# Substitutions in a minibinder against a MazF family regulator

The target was a MazF family transcriptional regulator from the DPANN group.

Target sequence: MRMQENGHENMLEISKGEIWLIDLPEGMGHEQKGKRPGIVAAGVKQTSIAIILPLTGEMDKARFAWTHPIAPSKENGLDKESVCLVFQMRSLDKQRLIHKFGKIEKKDMEAIDAILADMLKLERRS

Starting binder sequence: MSEEEEEKEIKKVILRLFLKIIERAEERFRELVKESSSFSKEDIEEYEEIAREDKKQLDPALAEIRSQ

Structure prediction before any mutation:
């Protein structure tokens, strides 16, 4: 019998590229409080922390560096065009992930991965 | 080493990696701001406050204090 054990059952399983509704903390900066979609950039079951890339419907934000527009689709579950704000990468407790919308398309995830690599300069160094 | 001890070590490694990622992103954002006038002073201050708050969740010393 696979009975859950409380100490291990609070580690939500999430995958890179999933889009979730996220409850952003209200005390942080001047960013508006509330729920907004975000993309899982990294998350493993061994920790309760995930790396999240927030989305906004404010398409003017696409003028900033390290952003990527995303069209809505059935696969990703978005209902309107959005901008992924890669430069606003967050580290958030998985308990803030409320509801899964879907998963980003491969081409969009590849574009975002390229932005992440550029932003973080993840090239090899010997 | 027990499974519980291995899991704690893996968790620490992951949290340290996430911390390095956030710190690197901060460094790169500061470089971007020097080269671009797209960000207002308020945008920059908001970014830095958010990064500071997010890093608190990744601080291994604070996590170990709470667990002990």
């Amino acid at each position: 019998m696979r009975m859950q054990e409380n100490g291990h059952e609070n580690m939500l399983e999430i995958s890179k590229g999933e889009i979730w509704l996220i409850d952003l903390p209200e005390g942080m900066g001047h960013e508006q409080k509330g729920k907004r979609p975000g993309i899982v950039a990294a998350g493993v079951k061994q920790t309760s922390i995930a790396i999240i890339l927030p989305l906004t419907g404010e398409m003017d934000k696409a003028r900033f560096a390290w952003t990527h527009p995303i069209a809505p689709s059935k696969e990703n579950g978005l209902d309107k065009e959005s901008v992924c704000l890669v430069f606003q990468m967050r580290s958030l407790d998985k308990q803030r992930l409320i509801h899964k919308f879907g998963k980003i398309e491969k081409k969009d995830m590849e574009a975002i991965d390229a932005i992440l690599a550029d932003m973080l300069k993840l090239e090899r160094r010997s | 080493m027990s499974e519980e001890e291995e899991e704690k070590e893996i968790k620490k490694v992951i949290l340290r990696l996430f911390l390095k990622i956030i710190e690197r992103a901060e460094e790169r954002f500061r470089e971007l701001v020097k080269e671009s006038s797209s960000f207002s002073k308020e945008d920059i201050e908001e970014y830095e406050e958010i990064a500071r708050e997010d890093k608190k969740q990744l601080d291994p010393a604070l996590a170990e204090i709470r667990s002990q």

However plausible they seem, all structures and binding effects described here were computed, not measured.

## 1. Phe18Val

The Phe18Val form of the binder was predicted to grip the target less tightly than the starting design, the first reference. Phe18, in the binder's first helix, had rested against target Ala42, Ile49 and Ile51. The mutant could not be placed reliably, perhaps because valine is too short to cover this hydrophobic patch.

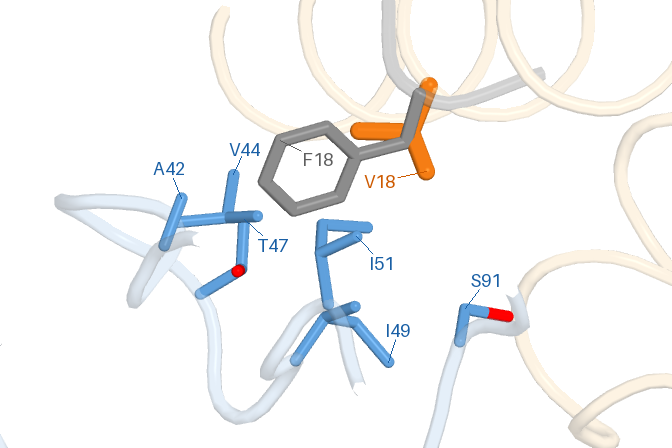
Phe18Val near target Ala42, Ile49 and Ile51, with the old side chain gray, the new one orange and target residues blue. Throughout, dashed lines are the polar contacts of just the one model drawn; some don't hold up in repeat predictions, and the text doesn't count them.

## 2. Ile10Pro

In the computations, Ile10Pro weakened binding. Ile10 had leaned on Gln46 in a target loop, and without it no dependable binding arrangement emerged. Proline lacks a backbone amide hydrogen and probably disturbed the first helix.

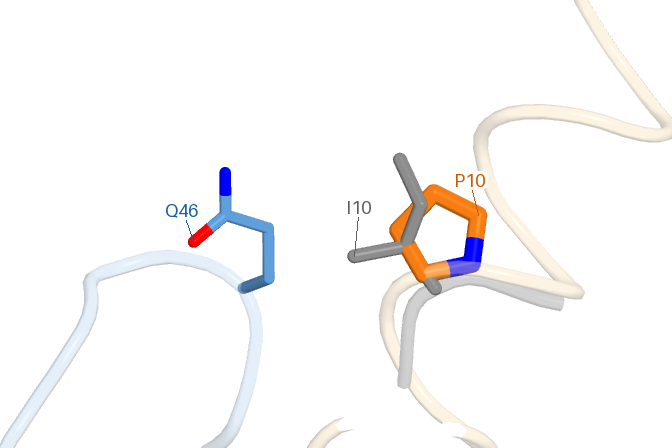
Ile10Pro, overlaid on the reference pose, beside target Gln46.

## 3. Tyr47Thr

The complex with the Tyr47Thr variant was predicted to be tighter than the reference. In the binder's second helix, Tyr47 had contacted target Phe87, whereas threonine lay against target Gln88 and hydrogen-bonded to it. Binder Glu46 and Ile50 also gained contacts with Gln88, suggesting that the smaller, polar residue let the helix settle against this loop. The mutant became the reference.

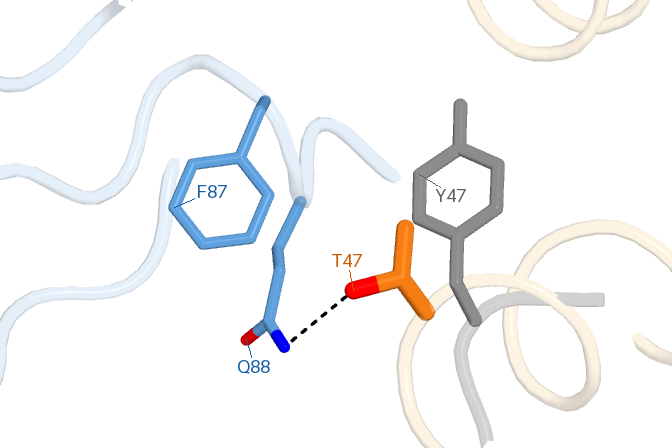
Tyr47Thr with target Phe87 and Gln88.

## 4. Phe18Tyr, Asp43Met and Asp54Ser

Together, Phe18Tyr, Asp43Met and Asp54Ser were predicted to be highly favorable for binding. Tyr18 kept the ring against target Ile49 and Ile51 and regained Ala42, a contact the reference had lacked. Met43 exchanged a salt bridge to target Lys61 for nonpolar contact with Lys61 and Phe87, while still touching Phe64.

Ser54 retained hydrogen bonding to target Ser91, and the salt bridge to target Arg90 passed from binder Asp54 to Glu53. Broader hydrophobic coverage may explain the gain, although no single substitution could be credited. All three were carried forward.

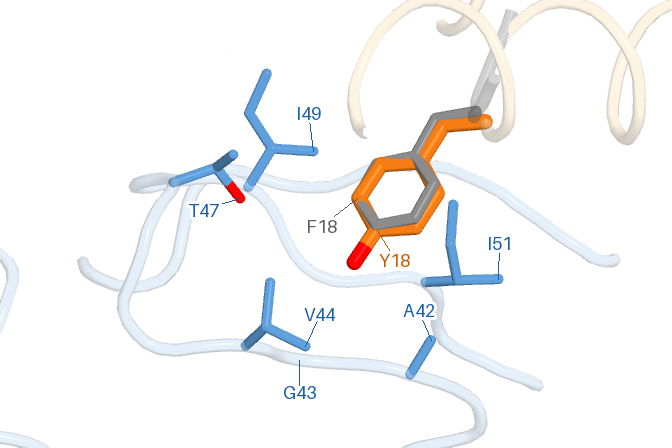
Phe18Tyr among target Ala42, Val44, Ile49 and Ile51.

## 5. Ile21Gln, Arg24Gly and Phe39Ile

For modelled binding, the combination of Ile21Gln, Arg24Gly and Phe39Ile was very harmful. Ile21 had covered target Met89 and Leu120, Arg24 had hydrogen-bonded to the Leu120 backbone, and Phe39, in the binder's loop, had met target Phe64 and Phe87. No credible pose remained. Added polarity, a deleted side chain and a lost aromatic ring could each have contributed.

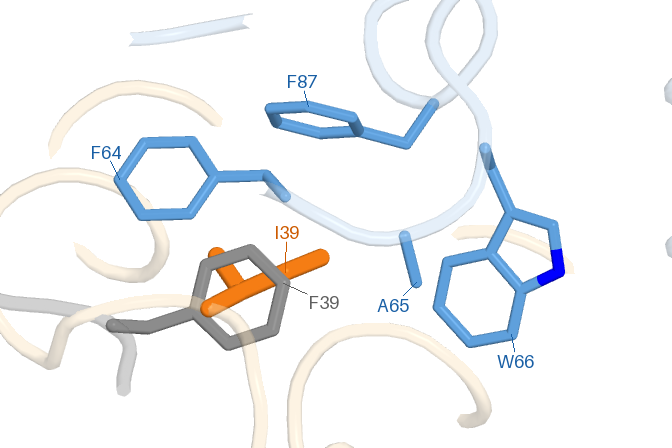
Phe39Ile near target Phe64, Trp66 and Phe87.

## 6. Tyr18Gln, Met43Ile and Ile50Leu

The binder bearing Tyr18Gln, Met43Ile and Ile50Leu was expected to hold the target less tightly. Ile43 kept methionine's partners, and Leu50 still lay against target Gln88 and Arg90. Gln18, however, touched only Ile51 of the target's hydrophobic patch, making the loss of the ring the likeliest cause.

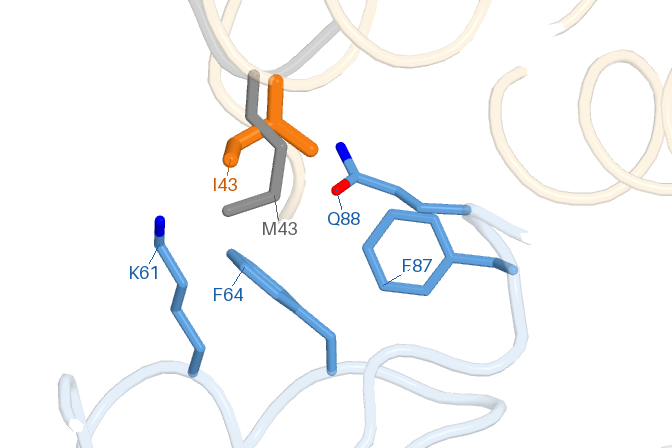
Met43Ile with target Lys61, Phe64 and Phe87.

## 7. Arg30Lys

Arg30Lys was predicted to leave binding essentially unchanged. Neither side chain at this first-helix position made lasting contact with the target, and the positive charge was conserved. The reference was retained.

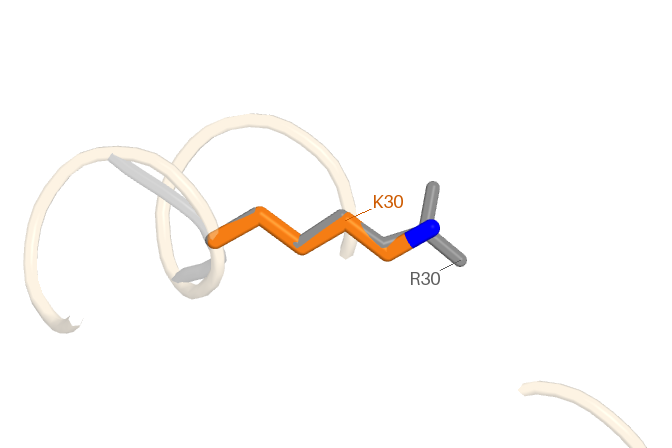
Arg30Lys, with no target residue near enough to draw.

## 8. Glu49Arg

The modelled complex with the Glu49Arg variant was about as tight as the reference. Neither residue engaged the target consistently from this second-helix site, which probably explains why reversing the charge mattered little. Binder Lys11 lost a contact with target Thr47, and the substitution was not kept.

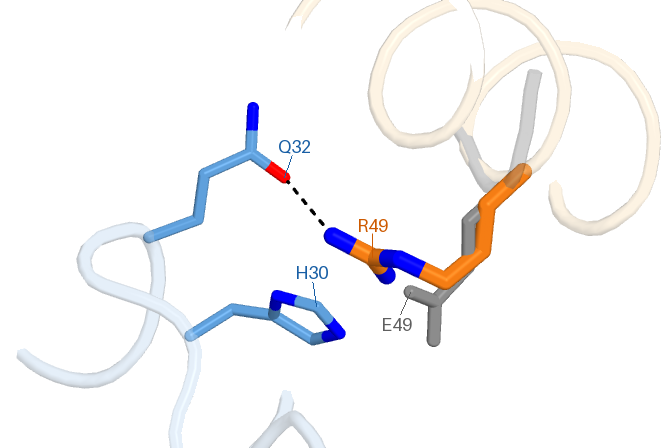
Glu49Arg near target His30 and Gln32.

## 9. Glu46Pro, Thr47Ile and Glu53Thr

Glu46Pro, Thr47Ile and Glu53Thr were jointly predicted to be very unfavorable for binding. Binder Glu46 and Thr47 had hydrogen-bonded to target Gln88, and Glu53 had paired with target Arg90. The mutant had no well-defined placement. Its new side chains could not reproduce those interactions, and proline may also have distorted the second helix.

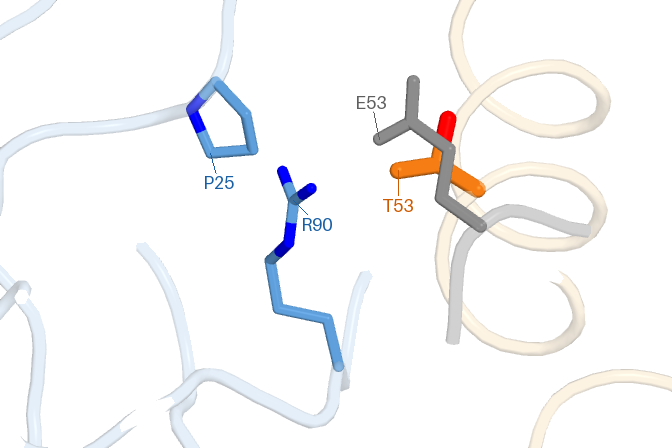
Glu53Thr, superimposed on the reference pose, near target Pro25 and Arg90.

## 10. Arg24Lys, Glu35Thr and Phe39Gln

For predicted binding, Arg24Lys with Glu35Thr and Phe39Gln was severely harmful, and the binder's position became uncertain. Glu35 had no regular target partner, so the other two sites were the stronger suspects. Lysine preserves charge but not the guanidinium group that Arg24 could offer to the target's Leu120 backbone, and glutamine is a poor substitute for a ring against target Phe64 and Phe87.

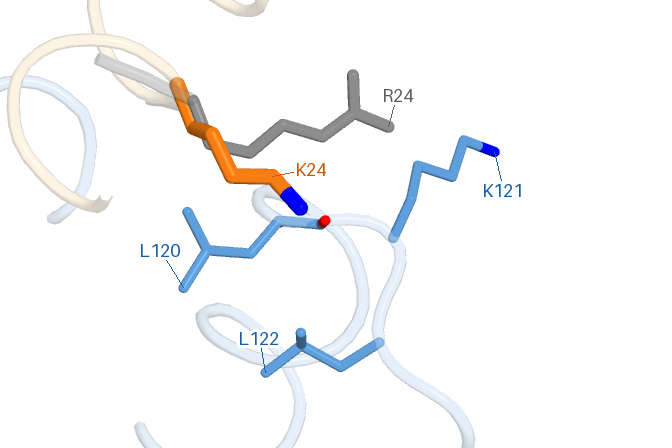
Arg24Lys, laid onto the reference pose, beside target Leu120, Lys121 and Leu122.

## 11. Pro60Lys and Ile65Thr

The Pro60Lys, Ile65Thr form of the binder was predicted to grip the target more tightly. The contacts did not explain this: neither position engaged the target steadily before or after, and binder Ile14 and Leu15 lost contact with target Thr47. Removing a proline may have steadied the second helix. Both substitutions entered the reference.

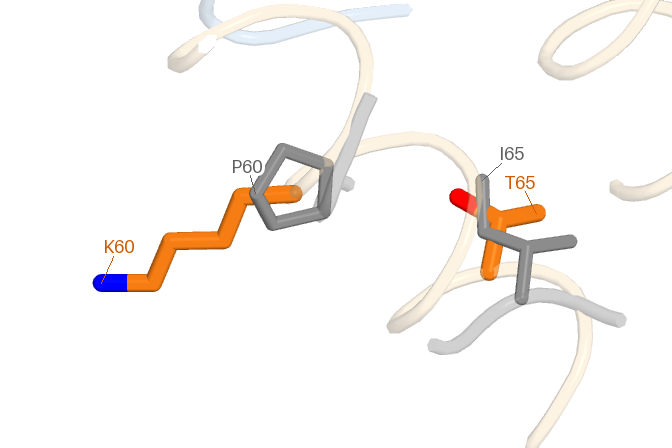
Pro60Lys and Ile65Thr, with no target residue close enough to show.

## 12. Ile10Leu, Glu35Lys and Gln57Ile

In the calculations, Ile10Leu, Glu35Lys and Gln57Ile together left binding about the same. Leu10 preserved the contact with target Gln46, and position 35 remained unengaged. Gln57 had hydrogen-bonded to target Ser91 and the Leu92 backbone, whereas isoleucine only grazed them. Renewed contacts from binder Ile14 and Leu15 to target Thr47 may have compensated. The reference stood.

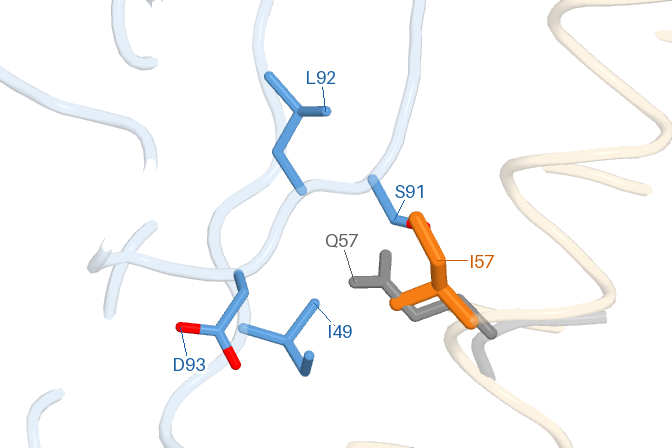
Gln57Ile with target Ile49, Ser91, Leu92 and Asp93.

## 13. Ile22Val and Glu46Asp

The complex carrying Ile22Val and Glu46Asp was predicted to be roughly as tight as the reference. Ile22 had pressed against target Met89 and Arg90, while the shorter valine just brushed Met89. Both acids at binder position 46 made only glancing contacts. Modest shortening at these sites appeared tolerable, but was not adopted.

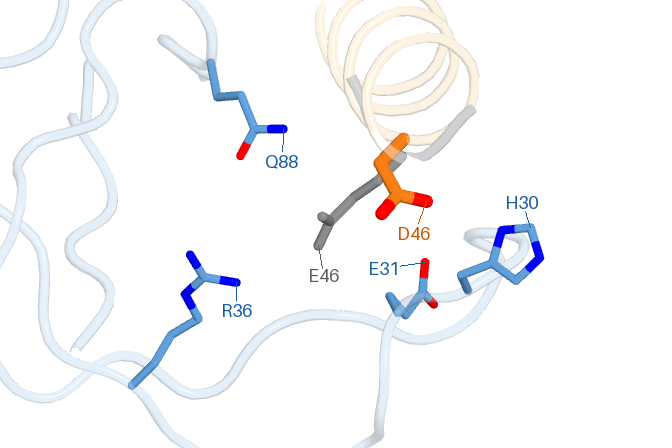
Glu46Asp near target His30, Glu31, Arg36 and Gln88.

## 14. Ala25Ile, Phe29Val and Glu46Asp

Ala25Ile, Phe29Val and Glu46Asp were collectively unfavorable for computed binding. Ile25 made fuller contact than alanine with target Met89, Met119 and Leu120 and reached Phe87, which Val29 still touched. Asp46 hydrogen-bonded to target His30 but approached the like-charged Glu31.

Meanwhile, binder Ile21 lost target Met89, and binder Thr47 no longer rested on target Gln88. Since Asp46 had been tolerated in the preceding mutant, crowding at position 25 or the missing ring at 29 seemed more likely to be responsible.

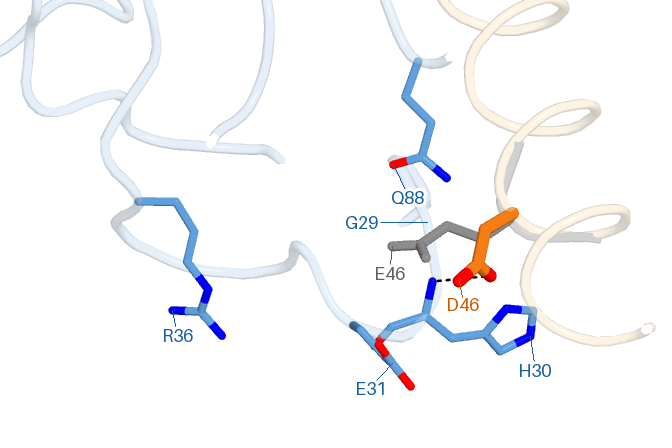
Glu46Asp with target Gly29, His30, Glu31 and Gln88.

## 15. Arg24Glu, Ser37Gly and Met43Glu

For expected binding, Arg24Glu, Ser37Gly and Met43Glu were harmful as a set. Glu24 still touched target Leu120 but could not donate arginine's hydrogen bonds to the Leu120 and Lys121 backbone. Glu43 formed a salt bridge with target Lys61 and lost Phe87, while loop position 37 stayed unengaged. The new ion pair apparently did not make up for the losses.

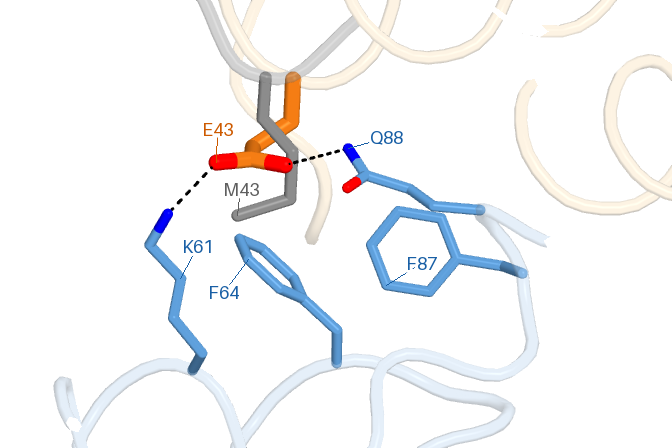
Met43Glu with target Lys61, Phe64 and Phe87.

## 16. Ile10Phe, Lys11Arg and Phe39Leu

The binder with Ile10Phe, Lys11Arg and Phe39Leu was predicted to grip the target about as tightly as the reference, which stayed in place. Phe10 maintained contact with target Gln46, and Arg11 lay more firmly against target Gln46 and Thr47 than lysine had. Leu39 kept target Phe64 but lost Phe87, so a ring there was not indispensable, at least alongside these substitutions.

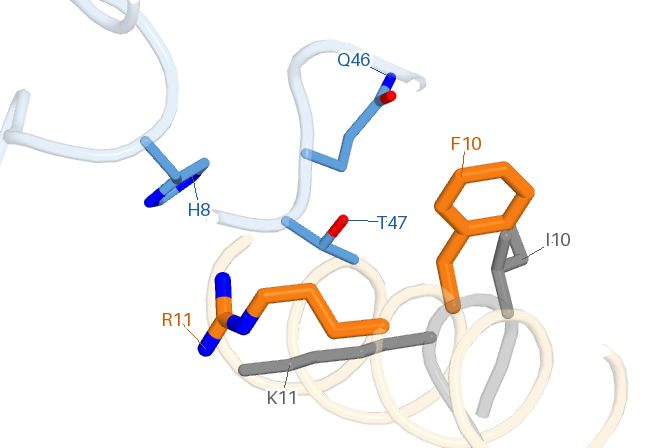
Lys11Arg and Ile10Phe near target His8, Gln46 and Thr47.

## 17. Tyr18Asp

Tyr18Asp was predicted to weaken binding greatly. Aspartate held none of tyrosine's contacts with target Ala42, Ile49 and Ile51. The binder shifted, with its Ile10 and Ile14 leaving target Gln46. A short, charged side chain is costly to bury against a hydrophobic surface, which probably displaced the helix.

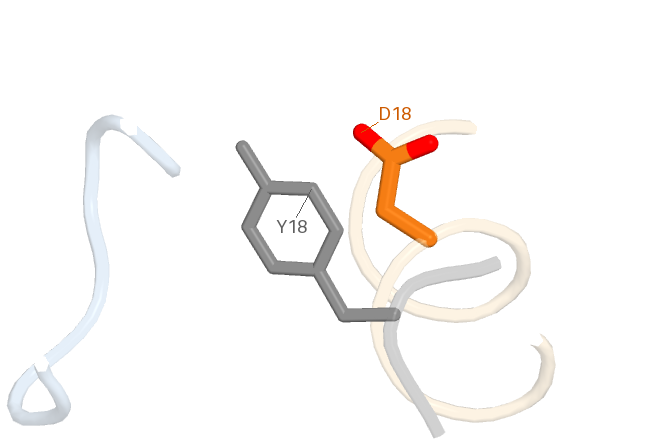
Tyr18Asp, with the reference binder overlaid on the mutant and no target residue within drawing range.

## What the predictions favor

The best design was mutant 11, which combined Phe18Tyr, Asp43Met, Tyr47Thr, Asp54Ser, Pro60Lys and Ile65Thr. Its interface was modelled with confidence, and its predicted binding was far better than that of the starting design.

Final binder sequence: MSEEEEEKEIKKVILRLYLKIIERAEERFRELVKESSSFSKEMIEETEEIARESKKQLDKALAETRSQ

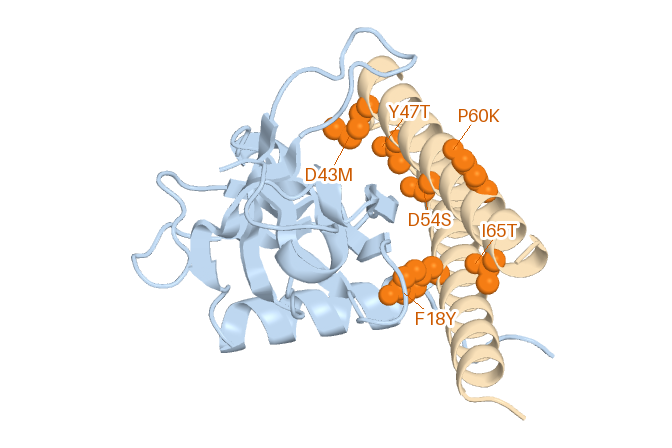
The final complex, with the target pale blue, the binder pale orange and side chains that differ from the start as orange spheres.

The predictions most clearly favored an aromatic residue at binder position 18, covering target Ala42, Ile49 and Ile51. Nonpolar side chains also suited positions 21 and 22 near target Met89, and 29, 39 and 43 around target Phe64 and Phe87. Arg24 and Arg28 supplied hydrogen bonds to the target backbone from Asp118 to Lys121. Along the second helix, the favored arrangement placed a small hydroxyl side chain at 47 against target Gln88, an acid at 53 against Arg90, and serine at 54 beside Ser91. Much of this evidence came from combined substitutions, and Arg28 was never varied.

The predictions argued against small or polar replacements for the ring at 18, proline within the helices, and combinations that removed Arg24 or stripped the polar contacts to target Gln88 and Arg90. Binder positions 30 and 49 tolerated the substitutions tried, and position 10 accepted leucine or phenylalanine.